Nanobody substitutions against ribosome-binding factor A

The target was ribosome-binding factor A from the Parcubacteria group, possibly a single domain of it. This bacterial protein helps the small ribosomal subunit mature.

Target sequence: MTTRQEKVGNLIKELAAYYIETQTNRTALITVTHATVSKDLKNATIYITVLPEDKEQAVLDFVKRKRADMRNYLKKKMDTKIIPFIDLEIDLGEKNRQLIDRLSKEI

Starting nanobody: EVQLVESGGGLVQTGGSLRLSCTASGSTDIRGNAGWYRQVPGTQYELVAGIGSFGFINYEDSVKGRFTISRDNAKNTLYLQMNSLKPEDTGMYYCAGFDHSEYAYSWGQGTQVTVSS

Structure prediction before any mutation:
């Protein structure tokens, strides 16, 4: 069974991916990997990966400047009572796994 | 095992044309977000052209009107048609696709494009 938080998160992931793809002036490839939503549905975090890695901060700054416009896009597309405030972060899951591997393994 | 293979580079005169191809295999995909990067040795990688899973296309300003990105989803193949080539287009060209097993972008070995006067 898919929870309400999971359904809202998946919808935000898809809508954010579309919104980001429509933006001009992108200097990097950007993928929305997932989104998390608070239990009260008031806040969401959108996670992204970026190529090349050295453009991550510049891309993050760019998409953060678009948060209000992105939220307005969500308002138009979501049929929910509450539209979460959004923020964006770099997806560190794979990076953290690779770092832990280097620090804890000789192999 | 190579999952992205670029081809079609070469030596061409100013004003000439080249068509680059990139075939993806295994866990790597160009049917989603994909693109072409280039690098002059000693410089940063530059996104030349990108195409997303929803079909929106993005070009670097200096190549707009001269380069065309496209793909054939059935063949898992990405293309870059390069017309009106200039010496400043010289560089190593890389195809980037999304690796679903690593949940990250990857790119191939590259194909050299050299534009002479």
């Amino acid at each position: 069974m898919t929870t309400r938080q999971e359904k809202v998160g998946n919808l935000i992931k898809e809508l954010a991916a579309y919104y980001i793809e429509t933006q001009t002036n992108r200097t990097a490839l950007i993928t929305v990997t997932h989104a998390t939503v608070s239990k009260d549905l008031k806040n969401a975090t959108i996670y992204i990966t970026v190529l090349p890695e050295d453009k991550e901060q510049a891309v993050l700054d760019f998409v953060k400047r678009k948060r209000a416009d992105m939220r307005n896009y969500l308002k138009k597309k979501m049929d929910t009572k509450i539209i979460p405030f959004i923020d964006l972060e770099i997806d560190l899951g794979e990076k953290n796994r690779q770092l832990i591997d280097r620090l804890s393994k000789e192999i | 095992e190579v999952q992205l293979v670029e081809s079609g580079g070469g030596l061409v005169q100013t004003g000439g044309s080249l068509r680059l191809s990139c075939t993806a295999s295994g866990s790597t995909d160009i049917r989603g977000n994909a693109g072409w990067y280039r690098q002059v040795p000693g410089t940063q990688y530059e996104l030349v052209a990108g195409i997303g899973s929803f079909g929106f296309i993005n070009y670097e300003d200096s190549v707009k009107g001269r380069f065309t990105i496209s793909r054939d989803n059935a063949k898992n193949t990405l293309y870059l048609q390069m017309n009106s080539l200039k010496p400043e287009d010289t560089g190593m060209y890389y195809c980037a696709g999304f690796d679903h097993s690593e949940y990250a972008y990857s790119w191939g070995q590259g194909t050299q494009v050299t534009v002479s006067s």

The site combined strand residues (L29, I30, T31, T33, T49, L51), a helix (A17, Y18, E21, T22), the loop around R26 and a charged patch (D91, E94, R97). Numbering ran sequentially along each chain, without an antibody scheme. All structures and effects on binding were computational predictions, and none was measured. Each mutant was made from and compared with the baseline, the best design so far. Substitutions were always in the nanobody.

1. The substitution was E to R at position 102, in CDR3, where the glutamate lay near the target's like-charged E94. Predicted binding was stronger, and this became the baseline. The arginine only grazed the target's E94 and R97, so relief of repulsion probably mattered more than any new contact.

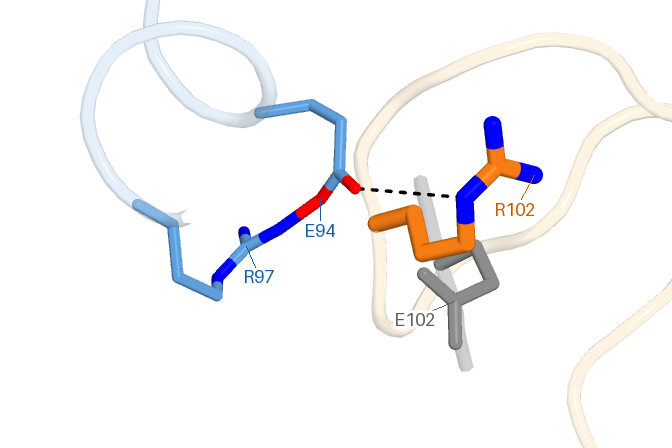
E to R at position 102 beside target E94 and R97, with the old side chain gray, the new one orange and target residues blue. Only one of the repeated predictions is pictured each time, with dashes for its possible hydrogen bonds; the text counts only contacts that most of the models share.

2. This mutant combined N to I at position 33 (CDR1) and Y to A at 105 (CDR3). Both original residues hydrogen-bonded to the target's T31; the asparagine also bonded to its I30 backbone, and the tyrosine covered L29, I30 and L51. The modelled interface deteriorated sharply. Isoleucine packed on target E21, L29 and T31, but alanine reached only L51, and several CDR2 hydrogen bonds vanished. Losing the ring and polar contacts together probably loosened the fit.

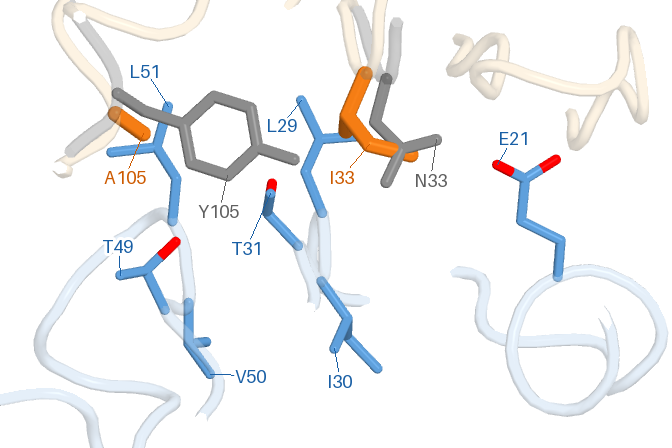
N to I at 33 and Y to A at 105, near target L29, I30, T31 and L51.

3. Next came G to P at position 35, G to R at 52 and N to R at 58. The glycines brushed the target's L29 and E21, respectively, and the asparagine hydrogen-bonded to its R26. Predicted binding was far weaker, and the nanobody could not be placed reliably. Crowding at the glycine positions or repulsion from target R26 may have contributed.

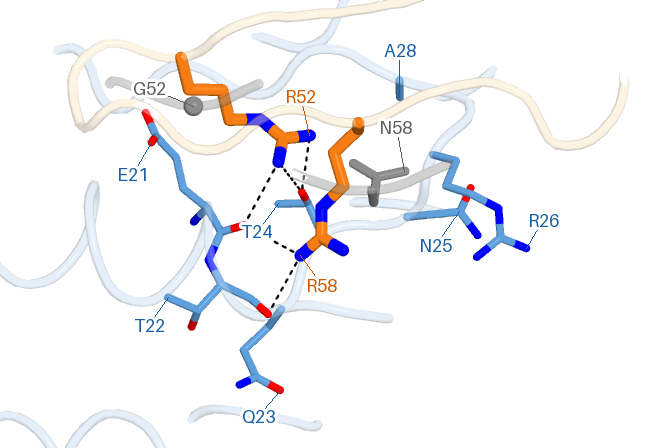
G to R at 52 and N to R at 58, near target E21 and R26.

4. CDR3 received F to Y at position 98 and Y to R at 103. The phenylalanine rested on the target's T31, while the tyrosine skimmed its T33, T49 and R97. The modelled interface improved, and both substitutions were carried forward. Y98 extended across target T31, T33 and T49, and R103 packed on T33 and formed a salt bridge with D91. Either broader coverage or charge pairing could have helped.

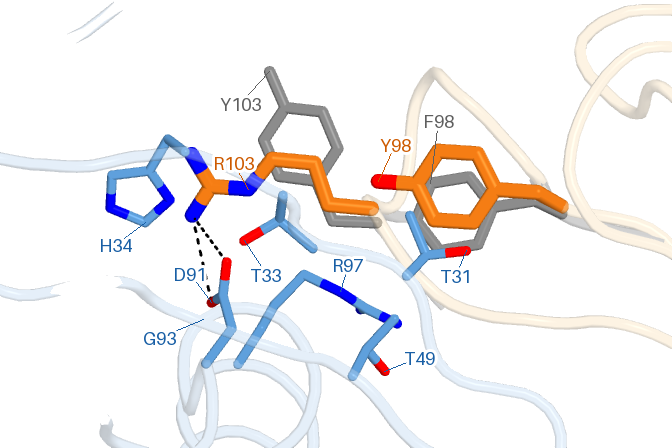
F to Y at 98 and Y to R at 103, near target T31, T33, T49 and D91.

5. CDR2 took G to D at position 52, F to P at 54 and G to R at 55. The first glycine lay lightly against the target's E21, the other residues bonded to it through their backbones, and the ring also covered target A17 and Y18. Predicted binding weakened greatly, with no dependable pose. Aspartate may have repelled that glutamate, and proline lacks a backbone NH to donate.

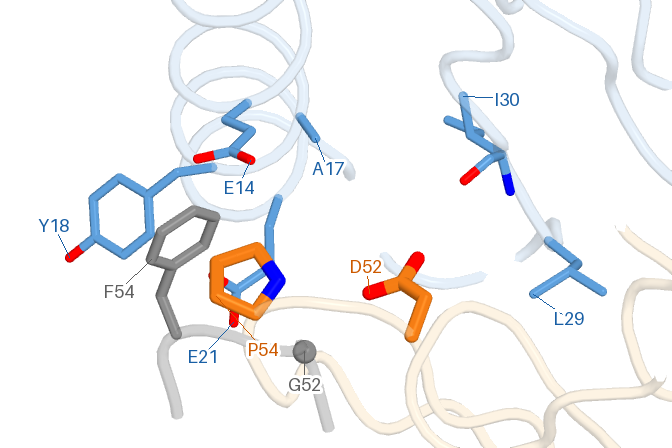
G to D at 52 and F to P at 54, near target A17, Y18 and E21.

6. The substitutions were S to H at position 53 and F to R at 56. Both backbones bonded to the target's E21, and the ring packed on its Y18, E21 and T22. Predicted binding was essentially unchanged, so the baseline stayed. Contact with target Y18 at position 56 and the bond from binder N58 to the target's R26 backbone were lost. Both bonds to E21 survived, perhaps because backbone bonds depend little on the side chain.

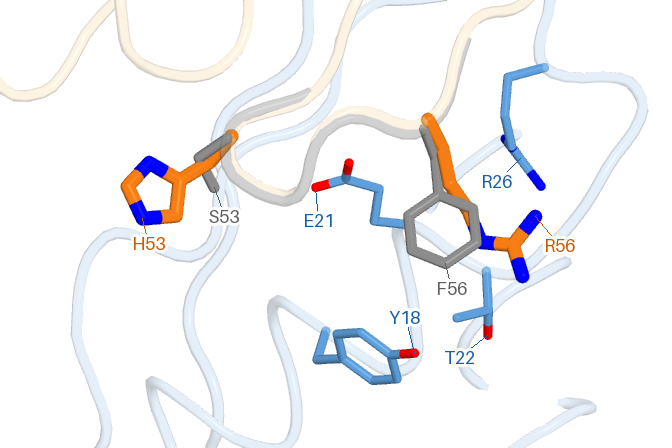
S to H at 53 and F to R at 56, near target Y18, E21 and T22.

7. This mutant carried A to M at position 34, F to Y at 54 and Y to R at 98. The originals grazed the target's L29, lay on its helix and spanned its strand threonines, respectively. The modelled interface deteriorated. M34 and Y54 kept the old contacts, but R98 retained only target T31, and binder R102 lost a salt bridge to target E94. Reduced strand coverage was a plausible cause.

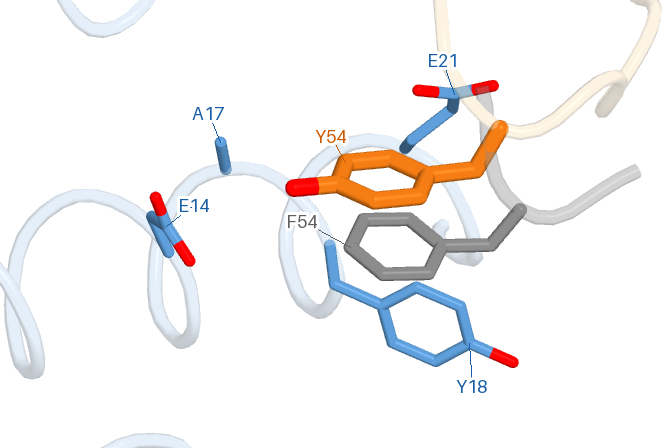
F to Y at 54, beside target A17, Y18 and E21.

8. The same positions, with the same initial contacts, received A to G at 34, F to P at 54 and Y to L at 98. Predicted binding was much weaker. G34 still brushed the target's L29, P54 held only its Y18, and L98 only its T31. Backbone bonds from positions 54 to 56 to target E21 disappeared, suggesting a disturbed loop alongside poorer strand coverage.

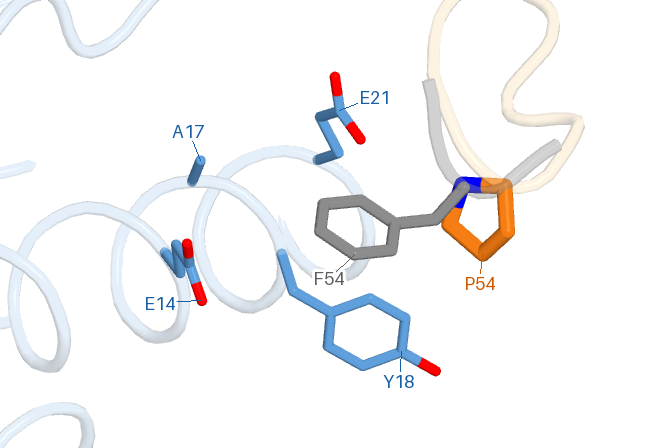
F to P at 54, beside target A17, Y18 and E21.

9. Here the substitutions were G to Y at position 32, N to P at 33 and G to Y at 50. G32 had no steady contact, N33 bonded to the target's I30 and T31, and G50 grazed its L29. Predicted binding strengthened, making this the new baseline. Y32 packed on target T31 and Y50 on R26 and L29, while P33 touched only lightly. Binder S53 gained a hydrogen bond to target E21 as positions 55 and 56 lost theirs. Added packing or a stiffer CDR1 may have outweighed the lost bonds.

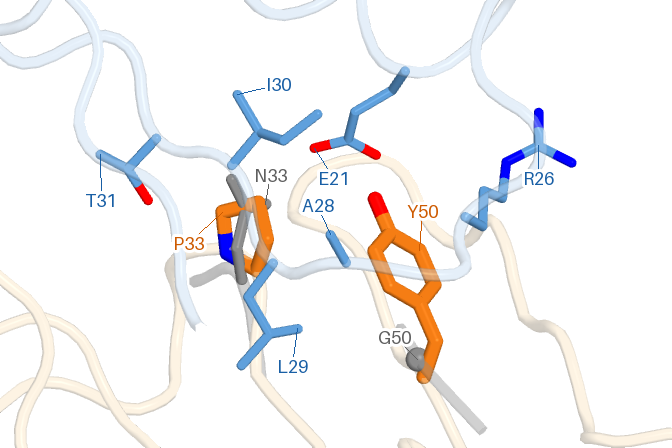
N to P at 33 and G to Y at 50, near target R26, L29, I30 and T31.

10. The next set was S to D at position 53, N to V at 58 and Y to R at 105. The serine bonded to the target's E21, the asparagine to its N25 and R26 backbone, and the tyrosine covered its strands. The modelled interface deteriorated severely, leaving no trustworthy pose. An acid beside target E21 and a charge against its leucines were both plausible liabilities.

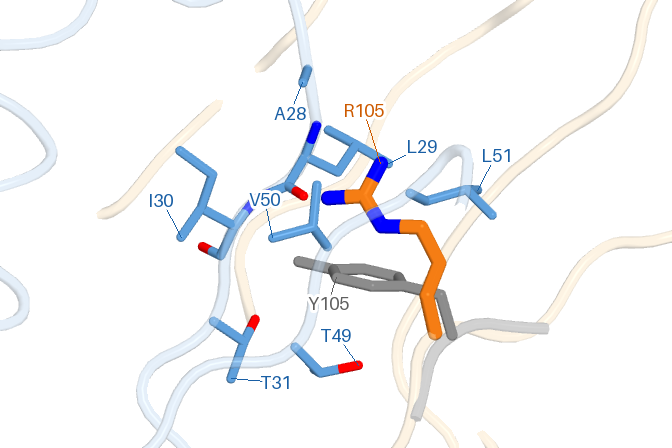
Y to R at 105, overlaid on the baseline's pose near target L29, T31 and L51.

11. The lone substitution was F to T at position 54, whose ring covered the target's A17, Y18 and E21. Predicted binding held steady, and the baseline was retained. Threonine touched only target Y18, while binder R103 traded its salt bridge to target D91 for packing on H34. Apparently neither the ring nor that bridge was essential.

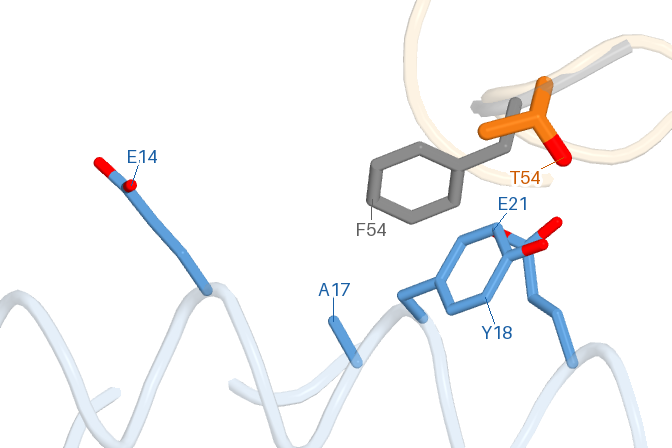
F to T at 54, beside target A17, Y18 and E21.

12. This mutant paired P to I at position 33 with Y to N at 98. The proline skimmed the target's E21 and L29 to T31, and the tyrosine spanned its T31, T33 and T49. Predicted binding was far weaker. Isoleucine packed on target T31 and asparagine hydrogen-bonded to it, which probably could not replace the ring's reach or proline's rigidity.

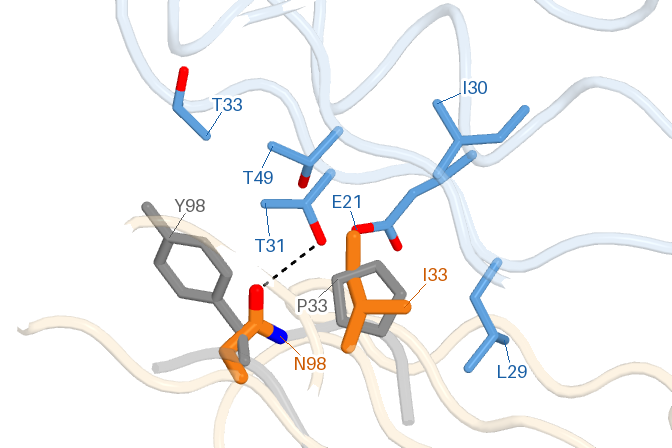
P to I at 33 and Y to N at 98, near target T31, T33 and T49.

13. CDR2 received G to Y at position 52 and N to S at 58. The glycine brushed the target's E21, and the asparagine bonded to its N25 and R26 backbone. The modelled interface deteriorated. Y52 packed on target E21 and R26 and bonded to the A28 backbone, but serine only packed on R26. Binder L47, F56 and Y105 all lost contacts, suggesting that the added bulk shifted the nanobody.

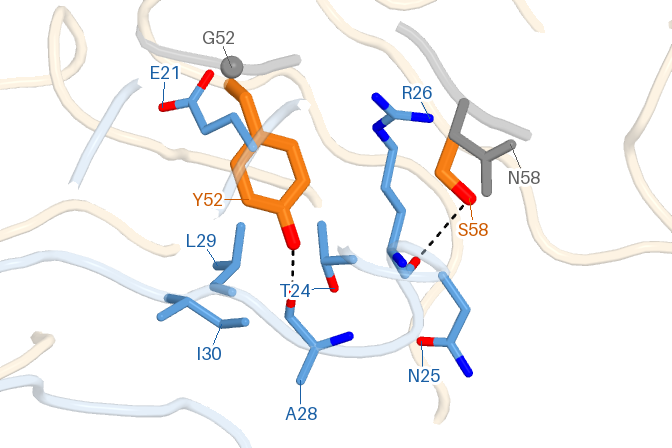
G to Y at 52 and N to S at 58, near target E21, N25, R26 and A28.

14. The substitutions were A to N at position 34, N to L at 58 and Y to F at 105. The alanine grazed the target's L29, the asparagine bonded to its loop backbone, and the tyrosine covered its strands and bonded to T31. Predicted binding was weaker. N34 added nothing, while L58 and F105 packed more widely but made no hydrogen bonds. Those polar contacts may have been worth more than extra packing.

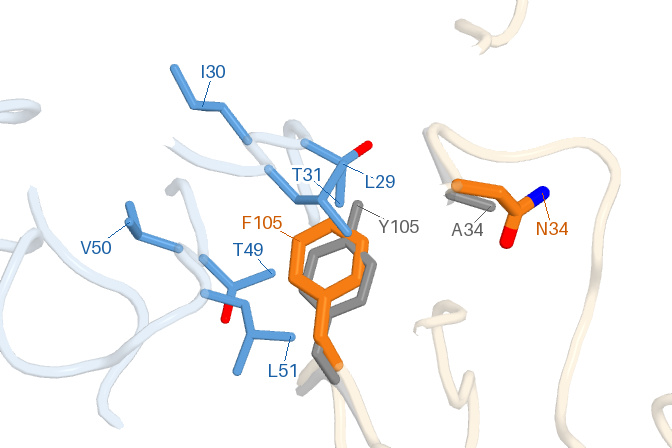
A to N at 34 and Y to F at 105, near target L29, T31 and L51.

15. This mutant joined F to G at position 54 with A to Y at 104. The ring lay on the target's helix, and the alanine on its E94. The modelled interface was about as good as before, and the baseline stood. Glycine merely brushed target E21, while tyrosine kept E94 and hydrogen-bonded to target E53. Position 54 again seemed tolerant, though compensation was possible.

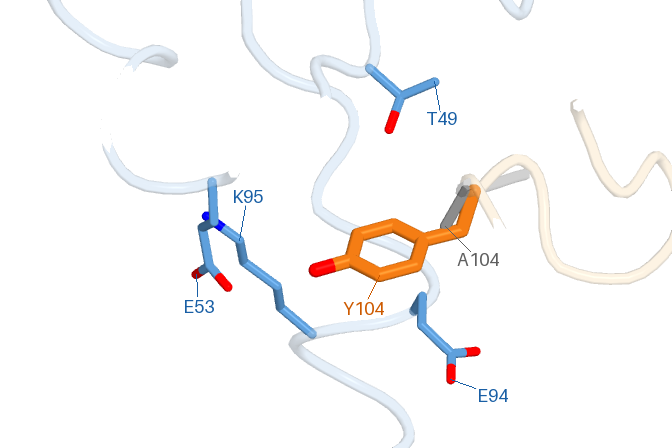
A to Y at 104, beside target E53 and E94.

16. Next were F to M at position 54, R to G at 102 and R to Y at 103. The ring covered the target's helix, and the arginines formed salt bridges with its E94 and D91, respectively. Predicted binding fell steeply, and no reliable pose emerged. Given the tolerance at 54, removing both positive charges was the likelier cause.

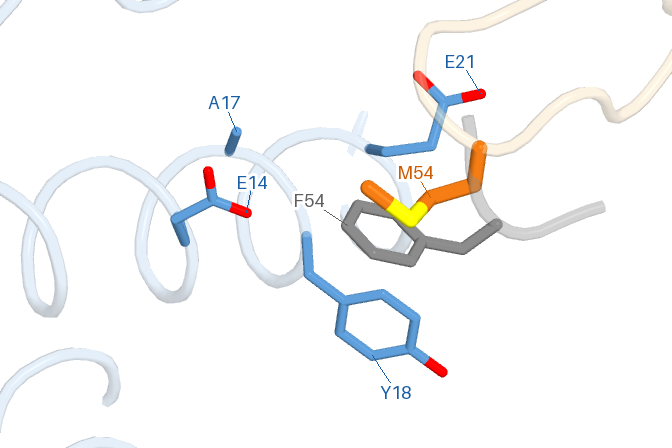
F to M at 54, beside target A17, Y18 and E21.

17. The only substitution was A to L at position 104, which rested on the target's E94. Predicted binding scarcely moved, and alanine was kept. Leucine also reached target K95, and binder R102 gained a backbone bond to target E94. The position apparently had room for bulk without rewarding it.

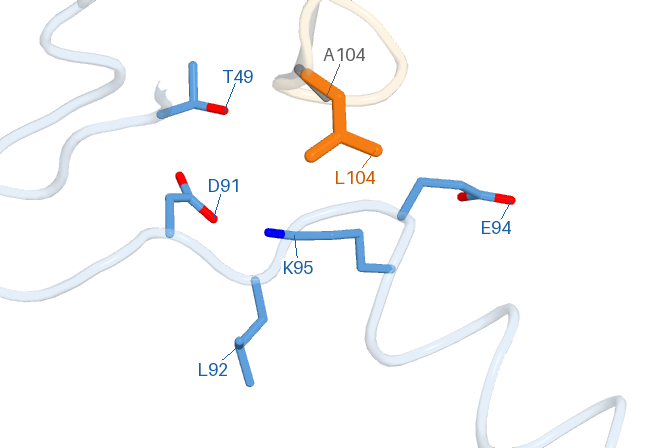
A to L at 104, beside target E94 and K95.

18. This mutant carried F to W at position 56, Y to D at 98 and A to V at 104. The originals packed on the target's helix and R26, its strand threonines and its E94, respectively. The modelled interface deteriorated markedly. Valine kept its contact, but tryptophan lost target Y18, aspartate held only T31, and binder S53 lost a bond to target E21. Position 98 was again a suspect.

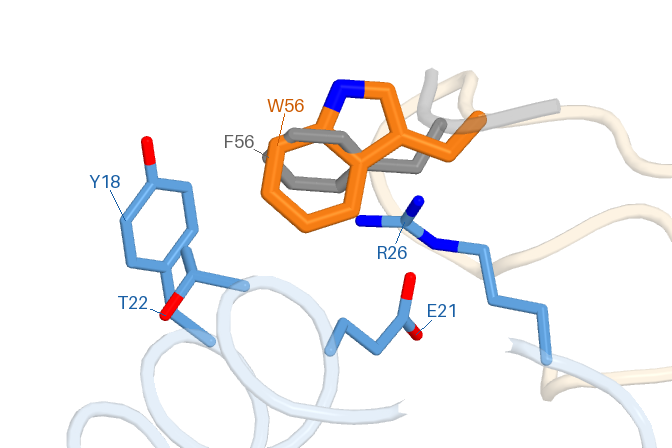
F to W at 56, beside target Y18, E21, T22 and R26.

19. The substitution was Y to G at position 50, whose ring packed on the target's R26 and L29. Predicted binding stayed level, and the baseline remained. Glycine only grazed target L29, and the salt bridge from binder R102 to target E94 disappeared. The earlier gain in mutant 9 therefore probably owed more to positions 32 and 33.

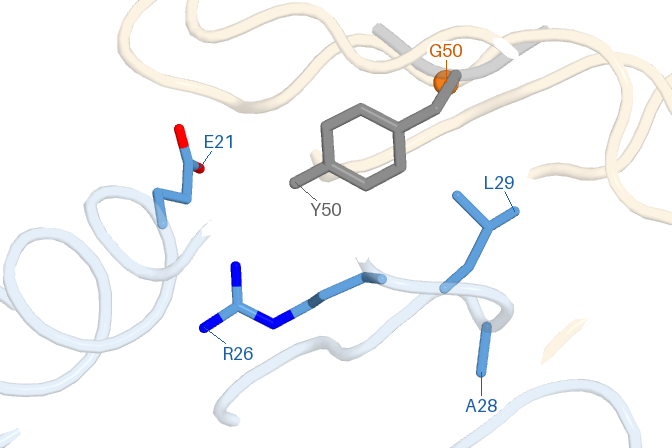
Y to G at 50, beside target R26 and L29.

The best design was mutant 9, with Y32, P33, Y50, Y98, R102 and R103 replacing the starting residues. Its pose was modelled confidently, and its predicted binding was far stronger than at the start.

Final nanobody: EVQLVESGGGLVQTGGSLRLSCTASGSTDIRYPAGWYRQVPGTQYELVAYIGSFGFINYEDSVKGRFTISRDNAKNTLYLQMNSLKPEDTGMYYCAGYDHSRRAYSWGQGTQVTVSS

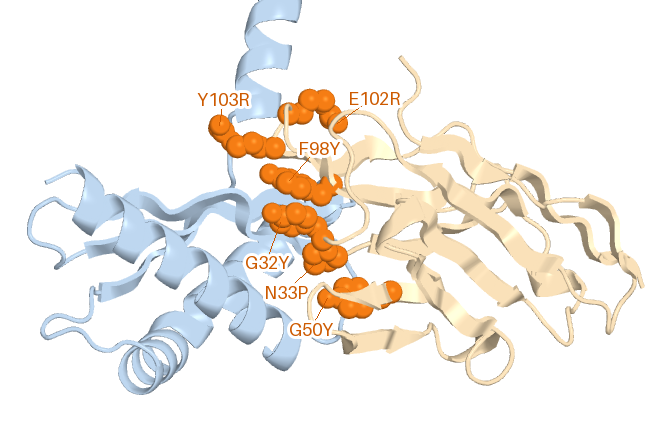
The final complex, with the target pale blue, the nanobody pale orange and the changed side chains as orange spheres.

The predictions favored tyrosines at binder positions 98 and 105 across the target's strands, with the latter hydrogen-bonding to T31. Framework Y37, L47 and W107, never varied, added packing around target L29 and L51. The predictions also favored arginines at 102 and 103 facing the acidic patch, although either salt bridge could lapse, and Y32 with P33 in CDR1. Near the target's helix and loop, they favored glycine at 52, a backbone bond from 53 to target E21, and asparagine at 58. Positions 50, 54 and 104 were tolerant.

The predictions disfavored glutamate at 102. Mutants with non-aromatic residues at 98, replacements at 52, 58 or 105, isoleucine at 33, proline at 54 or acids near target E21 also fared poorly, but those warnings were less certain because each came from combined substitutions.